Nanobody variants against a ubiquitin-like domain-containing protein

The target is a ubiquitin-like domain-containing protein from Percomorphaceae.

Target sequence, possibly a single domain of the protein: MGKIYQVVVHGLRGEKMMIDLCNTDEQFKSMTVLQLKEKIAERLPETAGEEALRLIFTDKMLDGNSELLTGFGIQHLSVIQMVMKVPGGLTA

Starting nanobody (VHH), numbered sequentially along the chain: QWQLVESGGGLVQAGGSLRLSCTASGFSISISGTGWYRQTAGNEREWVAFIYSSGKLRYADSVKGRFTISRDNAKNTVYLQMNSLKPEDTAVYYCAAIILDEDGFRRHWGQGTPVTVSS

The two are predicted to dock like this:
């Protein structure tokens, strides 16, 4: 069978979510930021109050829905941080 | 510019049914997660049911088997069929969307539609 590709998402309060992405290397190589956000969003309804969030991997913001995860250097078990968006787009 | 408008709330007896509707404008529900929360006086909004852009459905444990979420993409509308209603289901029901912007996530709310379930 294929192997499971996963990432760990750290929420705003440090809670950790293991996110299953896909089962094959070919699927992983074509996986986009949008697809990652869709999988994370499945966990968001249970979280109250947080209106606008963004994702960070290392020092890179995961902007651009069509960008590939591998383009950011994301691999199996990479750790992704969830942070609040600052209105106006820039993080200080 | 983005709007979610709920309808279908009202007064119903326990054991009865209601169907809530939520129509979106300014964005497409086919590319967002859309669903329902509810709120009673003095409490935080609690999640009820969601349908994601993928078509995946999720329900809170308290409503599983009684409530059904669905969508009609052509009408840009999400529905909540509420069956076997209990007095504990009395709340203001809010439609919400999780919009996947280019730089993150945004949750957007409707105005709410009150539901009262009498015993």
């Amino acid at each position: 069978m294929g192997k499971i590709y996963q990432v760990v998402v750290h929420g705003l309060r440090g809670e950790k979510m293991m996110i299953d992405l896909c089962n094959t290397d070919e699927q992983f190589k074509s996986m986009t930021v949008l697809q990652l956000k869709e999988k994370i969003a499945e966990r968001l309804p249970e979280t109250a109050g947080e209106e606008a969030l963004r994702l960070i991997f290392t020092d890179k913001m995961l902007d651009g829905n069509s960008e590939l995860l591998t383009g950011f250097g994301i691999q199996h078990l990479s750790v992704i941080q969830m942070v609040m968006k600052v209105p106006g787009g820039l993080t200080a | 510019q983005w709007q979610l408008v709920e309808s279908g709330g009202g007064l119903v007896q326990a054991g009865g049914s209601l169907r809530l509707s939520c129509t979106a404008s300014g964005f497409s529900i086919s590319i967002s997660g859309t669903g329902w929360y509810r709120q009673t006086a003095g409490n935080e909004r609690e999640w009820v049911a969601f349908i994601y852009s993928s078509g995946k459905l999720r329900y809170a444990d308290s409503v599983k088997g009684r409530f059904t979420i669905s969508r009609d993409n052509a009408k840009n509308t999400v529905y909540l069929q509420m069956n076997s209603l209990k007095p504990e289901d009395t709340a203001v029901y809010y439609c919400a969307a999780i919009i996947l912007d280019e730089d993150g996530f945004r949750r957007h709310w409707g105005q709410g539609t009150p539901v009262t379930v009498s015993s």

All structures and binding effects here are computational predictions, with no experimental measurements behind them.

Mutant 1. For the D101G variant, binding to the target probably persists unchanged. In the binder's CDR3, D101 forms a salt bridge with target K85 and a backbone hydrogen bond to target K37. Glycine keeps the backbone bond and gives up the salt bridge, which suggests that this charge pair contributes little. The starting design remains the running best.

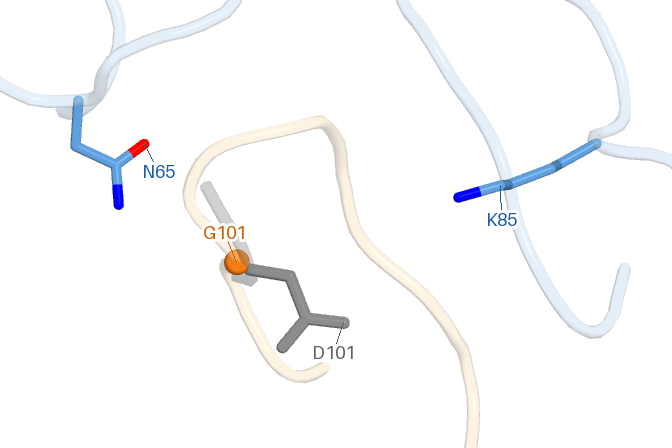
D101G beside target N65 and K85, with the old side chain in gray, the new one in orange and target residues in blue. The close-ups each come from a single predicted structure, whose polar contacts are dashed; the description keeps to bonds found in a majority of the models.

Mutant 2. Tried S53D with F105I; binding to the target rises, per model. In CDR2, D53 replaces a hydrogen bond to target E38 with a nearby like charge. In CDR3, I105 keeps the backbone pairing with target L53 and still touches K37 and L44, but no longer reaches I40, A41 or L55. Binder E102 gains a backbone bond to target K37, while salt bridges from binder D101 to target K85 and binder D103 to target R54 disappear. These contacts do not readily explain the gain. Both mutations carry forward.

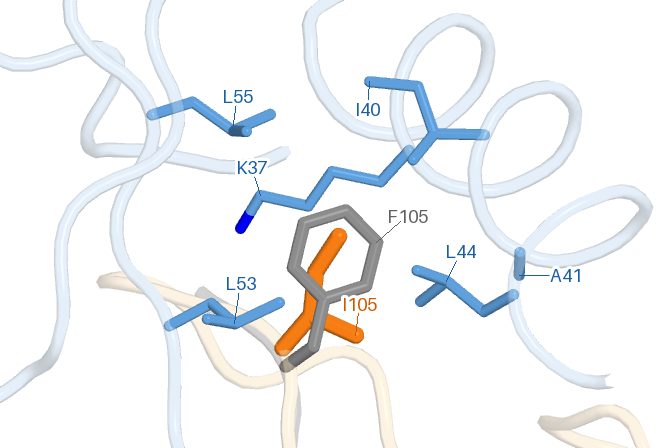
F105I among target K37, I40, A41, L44, L53 and L55.

Mutant 3. Once L100H and E102N are made, the binder is expected to grip the target far more loosely than the running best does. Binder L100 lies against target L34, K37 and E38, and binder E102 hydrogen-bonds to target K37, G64 and N65. The mutant cannot be placed reliably on the target. A polar histidine may suit the leucine's site poorly, but either mutation could be responsible, and neither is kept.

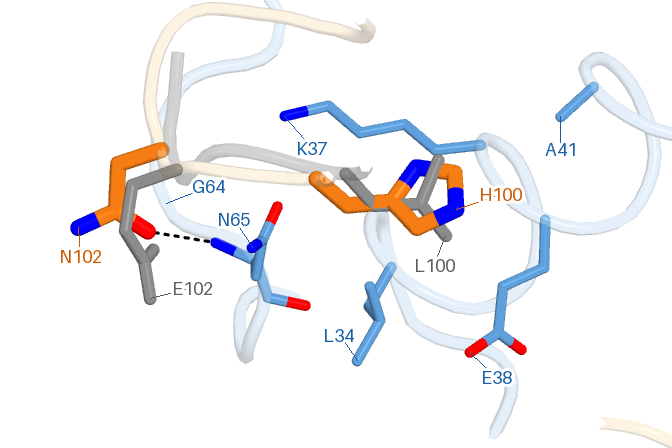
L100H and E102N near target L34, K37, E38, G64 and N65.

Mutant 4. Looking at Y52F, the predicted binding verdict is favorable. This CDR2 tyrosine rests on target A41 and E42 and, in the running best, hydrogen-bonds to the A41 backbone. Phenylalanine loses that bond but extends the packing to target P45. The site seems to value the ring more than the hydroxyl, whose bond may not repay the cost of shedding water. Y52F joins the running best.

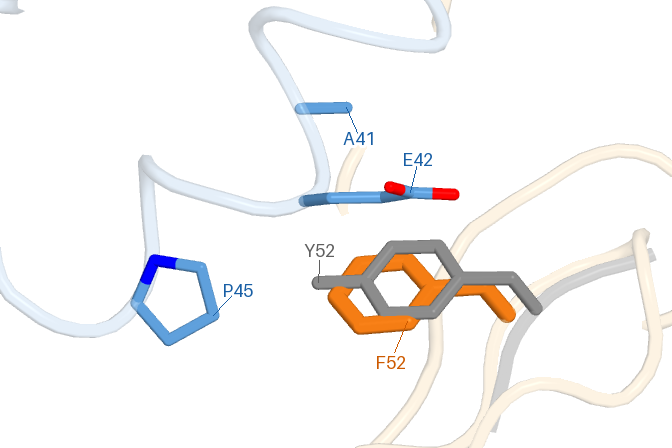
Y52F against target A41, E42 and P45.

Mutant 5. For the R107N variant, binding to the target probably deteriorates sharply. R107, in CDR3, hydrogen-bonds to the target backbone at L44, T47 and G49, where a helix runs out into a loop. With asparagine there is no dependable bound arrangement. Arginine's long reach and multiple hydrogen-bond donors suit exposed backbone carbonyls, and a short amide presumably cannot span them. R107 stays.

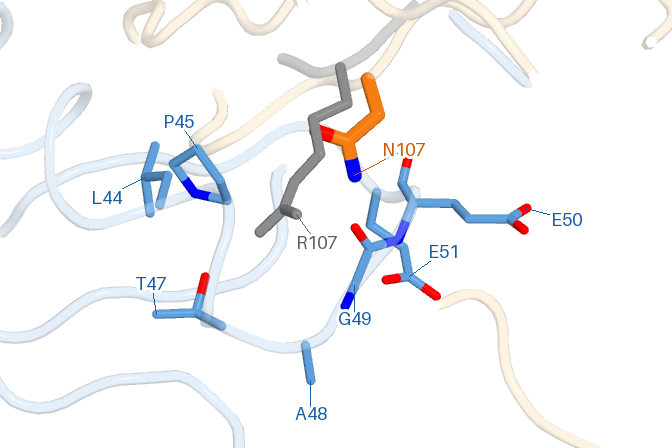
R107N laid onto the earlier design's pose, with target L44, T47, A48 and G49.

Mutant 6. Tried I98F, D103E, R106L and R107L, all in CDR3; binding to the target drops steeply, per model. In the running best, I98 contacts target L44 and P45, D103 pairs with target K85, and R106 leans on target A52. The mutant's position is too uncertain to give new contacts. A leucine side chain cannot supply the hydrogen bonds of R107, which could be enough given mutant 5, so the other mutations cannot be judged separately. None is kept.

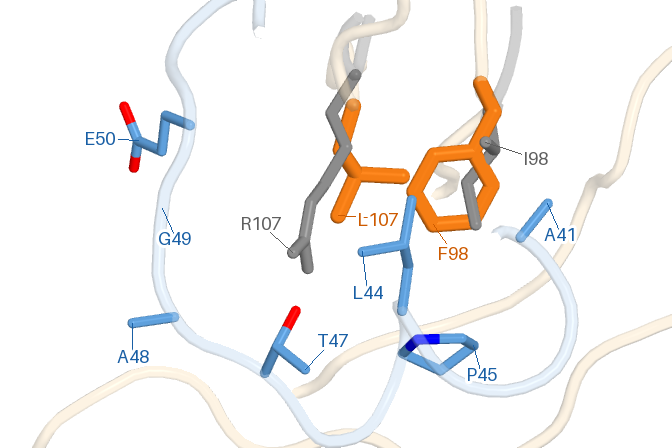
R107L and I98F overlaid on the earlier design's pose, near target A41, L44, P45 and T47.

Mutant 7. Once F52Y, K56R, R58L and G104P are made, the binder is predicted to hold the target much more loosely than the running best does. In CDR2, K56 and R58 form salt bridges with target E42 and E46, respectively, while the backbone of G104 in CDR3 bonds to target K37. No trustworthy complex emerges for the mutant. Losing a positive charge beside an acidic patch and stiffening the loop with proline are both plausible causes. The running best is unchanged.

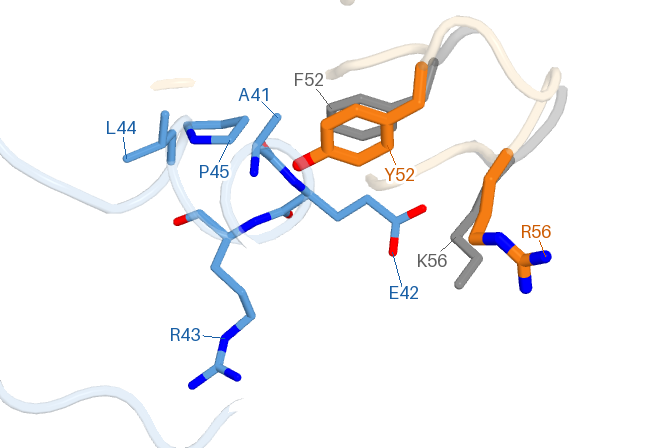
F52Y and K56R laid onto the earlier design's pose, beside target A41, E42, R43 and P45.

Mutant 8. Looking at L100I with I105F, the predicted binding verdict is neutral. I100 covers the same target residues as leucine, L34, K37 and E38, and the backbone bond to target N65 passes to binder D101. F105 again reaches target I40, A41 and L55, and the salt bridges lost in mutant 2 return, though binder G104 loses its bond to target K37. Fuller packing does not by itself bring a better prediction, and the pair is not adopted here.

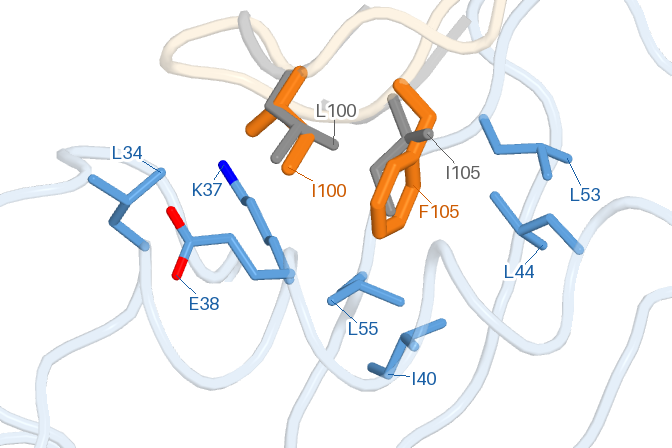
I105F and L100I with target L34, K37, E38, I40, L44, L53 and L55.

Mutant 9. For the variant with D53S, K56R, R58L and G104P, binding to the target probably deteriorates greatly. Serine removes the like charge beside target E38, yet the binder has no reliable placement. Mutant 7 shares K56R, R58L and G104P, so the damage likely lies among them, either at the salt bridges to target E42 and E46 or in the shape of CDR3. Nothing carries forward.

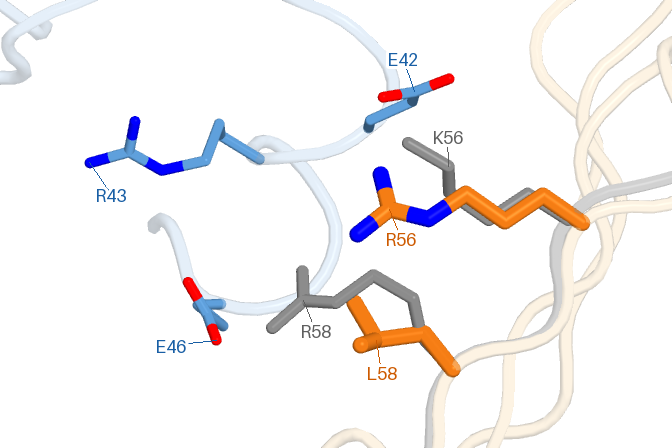
R58L and K56R superimposed on the earlier design's pose, with target E42, R43 and E46.

Mutant 10. Tried I29S, L100I, D101L and I105F; binding to the target rises, per model. Position 29, in CDR1, has no lasting contact with the target before or after. I100 sits on target K37 and E38 without reaching L34, and the L101 backbone bonds to target N65 as well as K37. F105 fills out the patch around target I40, L44 and L55, and binder D103 regains its salt bridge with target R54.

Only I29S and D101L separate this from the neutral mutant 8, so one or both likely tip the balance. Neither new side chain makes a steady contact, which leaves the reason unclear. All four mutations enter the running best.

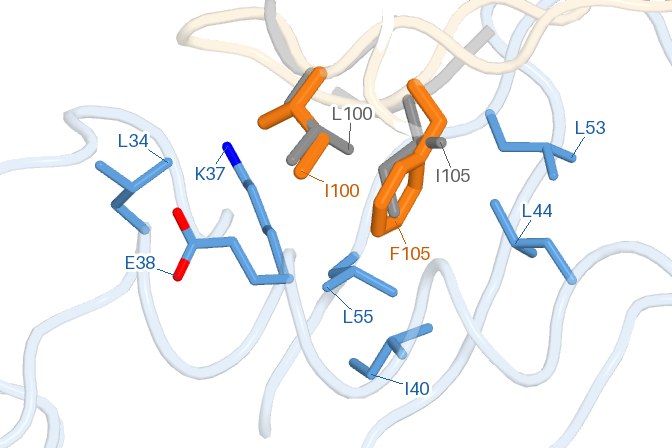
I105F and L100I beside target K37, E38, I40, L44, L53 and L55.

Mutant 11. Once I100V and L101N are made, the binder is expected to grip the target more loosely than the running best does. Valine retains target K37 but loses E38, while N101 keeps the backbone bonds to target K37 and N65. Binder S32 gains a hydrogen bond to target E38, and the salt bridge from binder D103 to target R54 gives way to a backbone bond. The shorter side chain at 100 is a plausible cause, though it is not isolated. Both mutations are dropped.

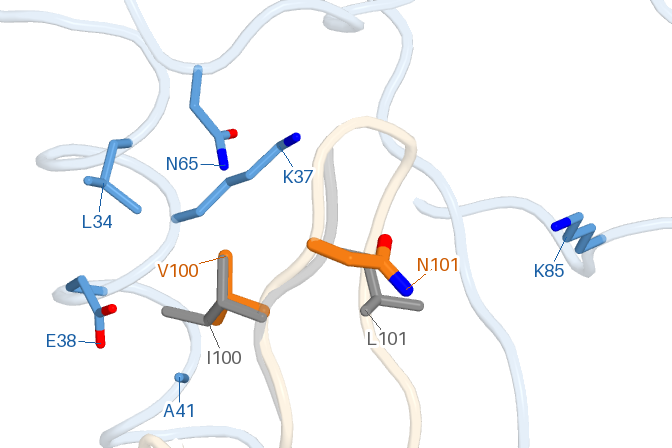
I100V and L101N near target L34, K37, E38 and N65.

Mutant 12. Looking at F50I, E102S, F105L and R107M, the predicted binding verdict is strongly unfavorable. I50, in CDR2, still touches target P45. S102 loses target N65, and L105 no longer lies against target I40 or L44. M107 merely rests on target E50, with all of the arginine's hydrogen bonds gone. That loss fits the other replacements of R107, although thinner packing elsewhere may add to it. The running best stands.

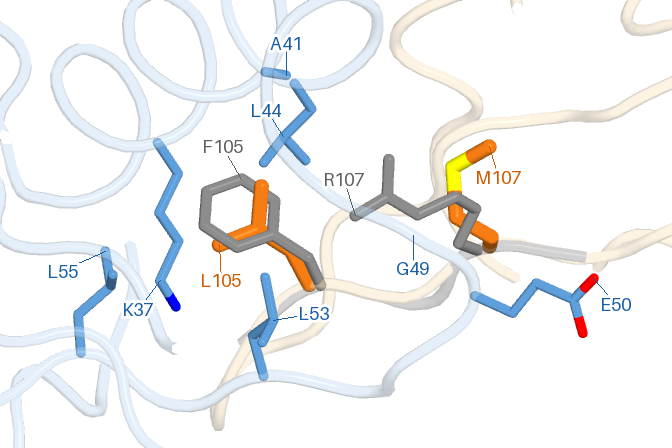
F105L and R107M with target K37, A41, L44, G49, E50 and L55.

Mutant 13. For the F105I variant, binding to the target probably stays about the same. Isoleucine keeps the packing with target K37, I40 and L44 and the backbone pairing with L53, while giving up A41 and L55. Binder I98 picks up target A41. An aromatic ring thus appears optional here. This hints that S53D mattered in mutant 2, but the surrounding sequence differs. F105 is retained.

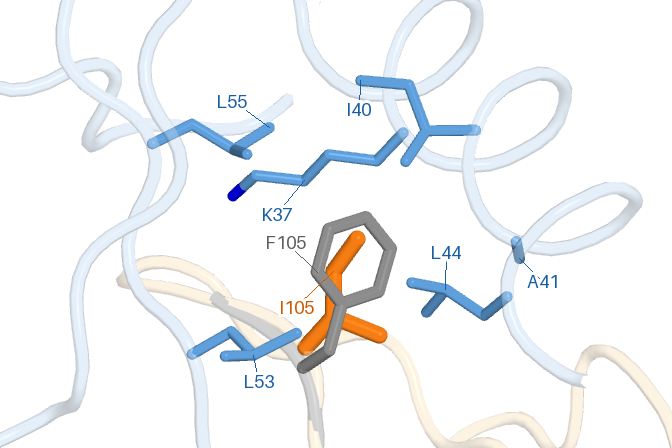
F105I facing target K37, I40, A41, L44, L53 and L55.

Mutant 14. Tried F50M with F105Y; binding to the target drops, per model. M50 still meets target P45, and Y105 keeps the phenylalanine's contacts while adding a hydrogen bond to the target K37 backbone. Elsewhere, binder Y37 loses its packing against target P45, and binder R107 loses a bond to target T47. The cost may come from burying a hydroxyl in a hydrophobic site, from removing the ring at 50, or from both. Neither mutation is kept.

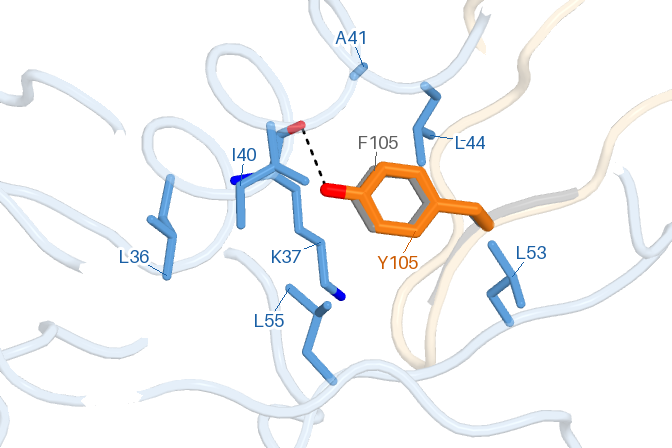
F105Y among target L36, K37, I40, L44, L53 and L55.

Mutant 15. Once I100L and G104P are made, the binder is predicted to grip the target far more loosely than the running best does. Beforehand, I100 lies on target K37 and E38, and G104 only grazes target K37, L53, R54 and K85. Afterward, the complex is too uncertain to read. Leucine at 100 is tolerated in earlier designs, whereas every mutant with G104P fares very badly. Proline is therefore the likely cause, perhaps because it restricts the backbone and removes an amide hydrogen. Both mutations are discarded.

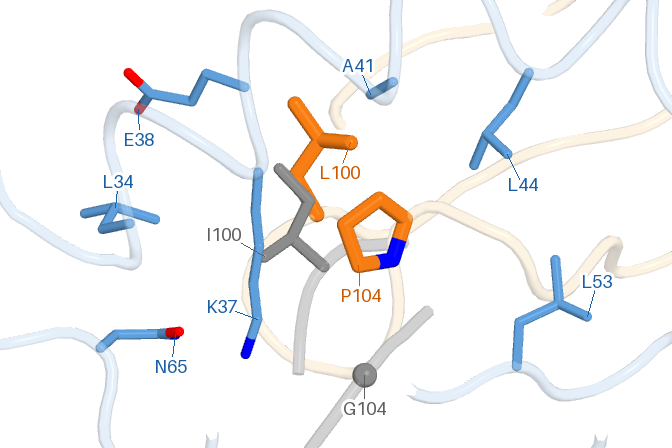
I100L and G104P laid onto the earlier design's pose, near target L34, K37, E38 and L53.

Mutant 16. Looking at F50L with F52L, the computed binding verdict is very unfavorable. L50 keeps target P45 and adds E42, but L52 withdraws from target A41 and P45, touching only E42. Framework residue Y37 of the binder also loses its hydrogen bond to the target P45 backbone. Flat aromatic faces sit well against proline rings, and leucines probably cradle this one less well. Both phenylalanines stay.

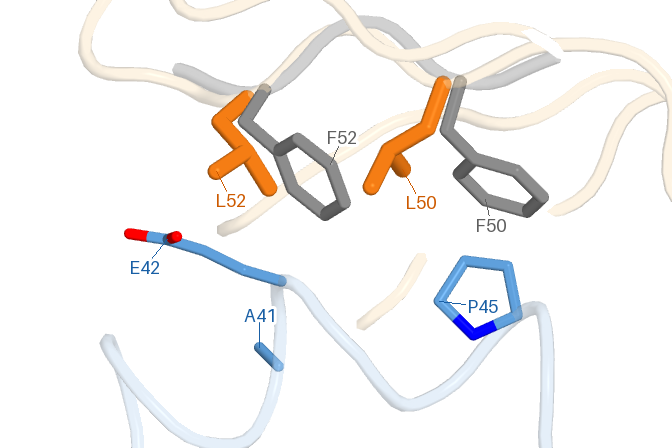
F52L and F50L around target A41, E42 and P45.

Mutant 17. For the I100A variant, binding to the target probably deteriorates. Alanine touches target K37 but falls short of E38, and neighboring binder L101 loses its backbone bond to target N65. Binder R107 and W109 also lose packing against target E51 and G49, respectively. This single mutation supports the inference from mutant 11 that position 100 needs enough bulk to lie along the target helix. I100 stays.

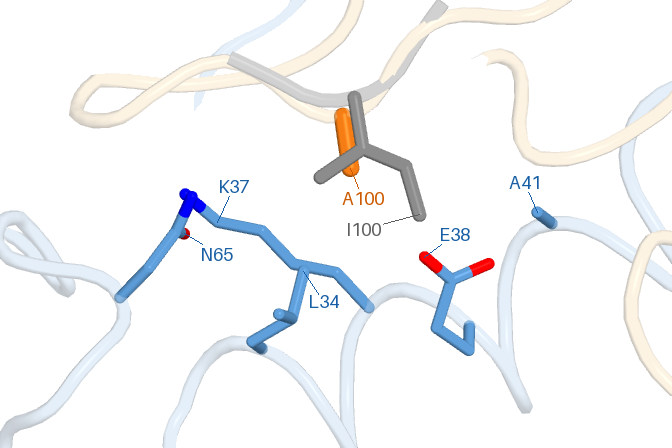
I100A beside target L34, K37, E38, A41 and N65.

Mutant 18. Tried D103G with F105R; binding to the target falls sharply, per model. Glycine removes the carboxylate that pairs with target R54 and K85. Arginine brings a charge to the position facing target I40, L44, L53 and L55, close to the positive K37. The mutant has no credible bound position, and either change could account for that. Neither carries forward.

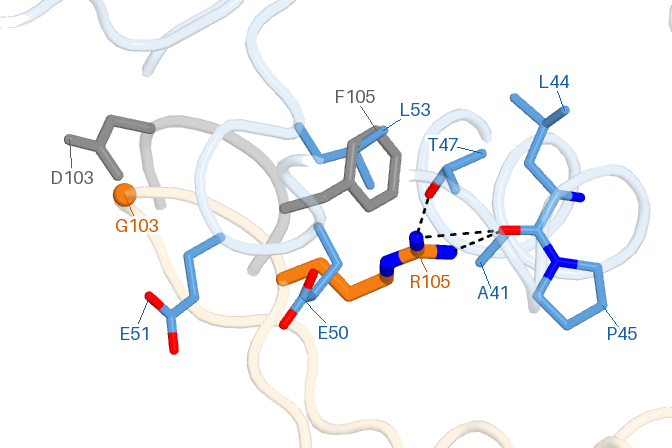
F105R and D103G with target A41, L44, P45, E50, E51 and L53.

Mutant 19. Once F52Y, R58L, L101D and F105I are made, the binder is expected to hold the target more loosely than the running best does. L58 touches target P45 but forfeits the salt bridge to E46 and the bond to the E42 backbone. Y52 regains its bond to target A41, D101 keeps the backbone bonds, I105 covers less of the hydrophobic patch, and binder Y37 loses target P45. Since F105I alone is neutral and mutant 4 favors phenylalanine at 52, F52Y probably contributes, possibly along with R58L and L101D. None is kept.

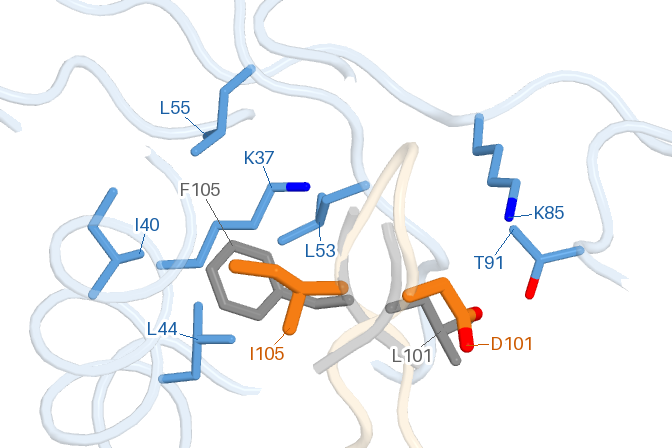
F105I and L101D near target K37, I40, L44, L53, L55 and K85.

The best design overall is mutant 10, which is predicted to bind far better than the start and has a confidently modelled interface. It differs from the start by I29S, Y52F, S53D, L100I and D101L.

Its sequence: QWQLVESGGGLVQAGGSLRLSCTASGFSSSISGTGWYRQTAGNEREWVAFIFDSGKLRYADSVKGRFTISRDNAKNTVYLQMNSLKPEDTAVYYCAAIIILEDGFRRHWGQGTPVTVSS

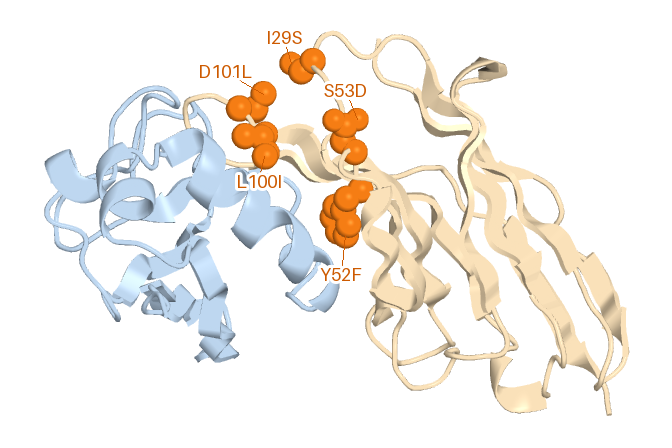
The whole final complex, with the target in pale blue, the binder in pale orange and the side chains that differ from the start as orange spheres.

The predictions favor a binder whose CDR3 combines hydrogen bonds to the target backbone with hydrophobic packing. The clearest preference is arginine at 107, reaching the target backbone between L44 and E51. Position 105 does well with phenylalanine or isoleucine against target K37, I40 and L44, and position 100 with isoleucine or leucine along target K37 and E38. Glycine at 104 appears to suit the loop's shape. The best design also keeps E102 near target G64 and N65 and D103 near target R54 and K85, though neither is tested alone.

Around target P45, the predictions favor aromatic side chains: binder F50 and F52, supported by framework Y37 and W47, with phenylalanine preferred to tyrosine at 52. Binder K56 and R58 complement the acidic target E42 and E46. Their individual worth is unresolved, as is that of binder S29, D53 and L101.

The predictions argue against replacing binder R107, putting proline at 104 or shrinking the side chain at 100. On the weaker evidence of combined mutations, they also argue against removing the rings at 50 and 52, losing the charge at 58, or placing a polar or charged side chain at 100 or 105.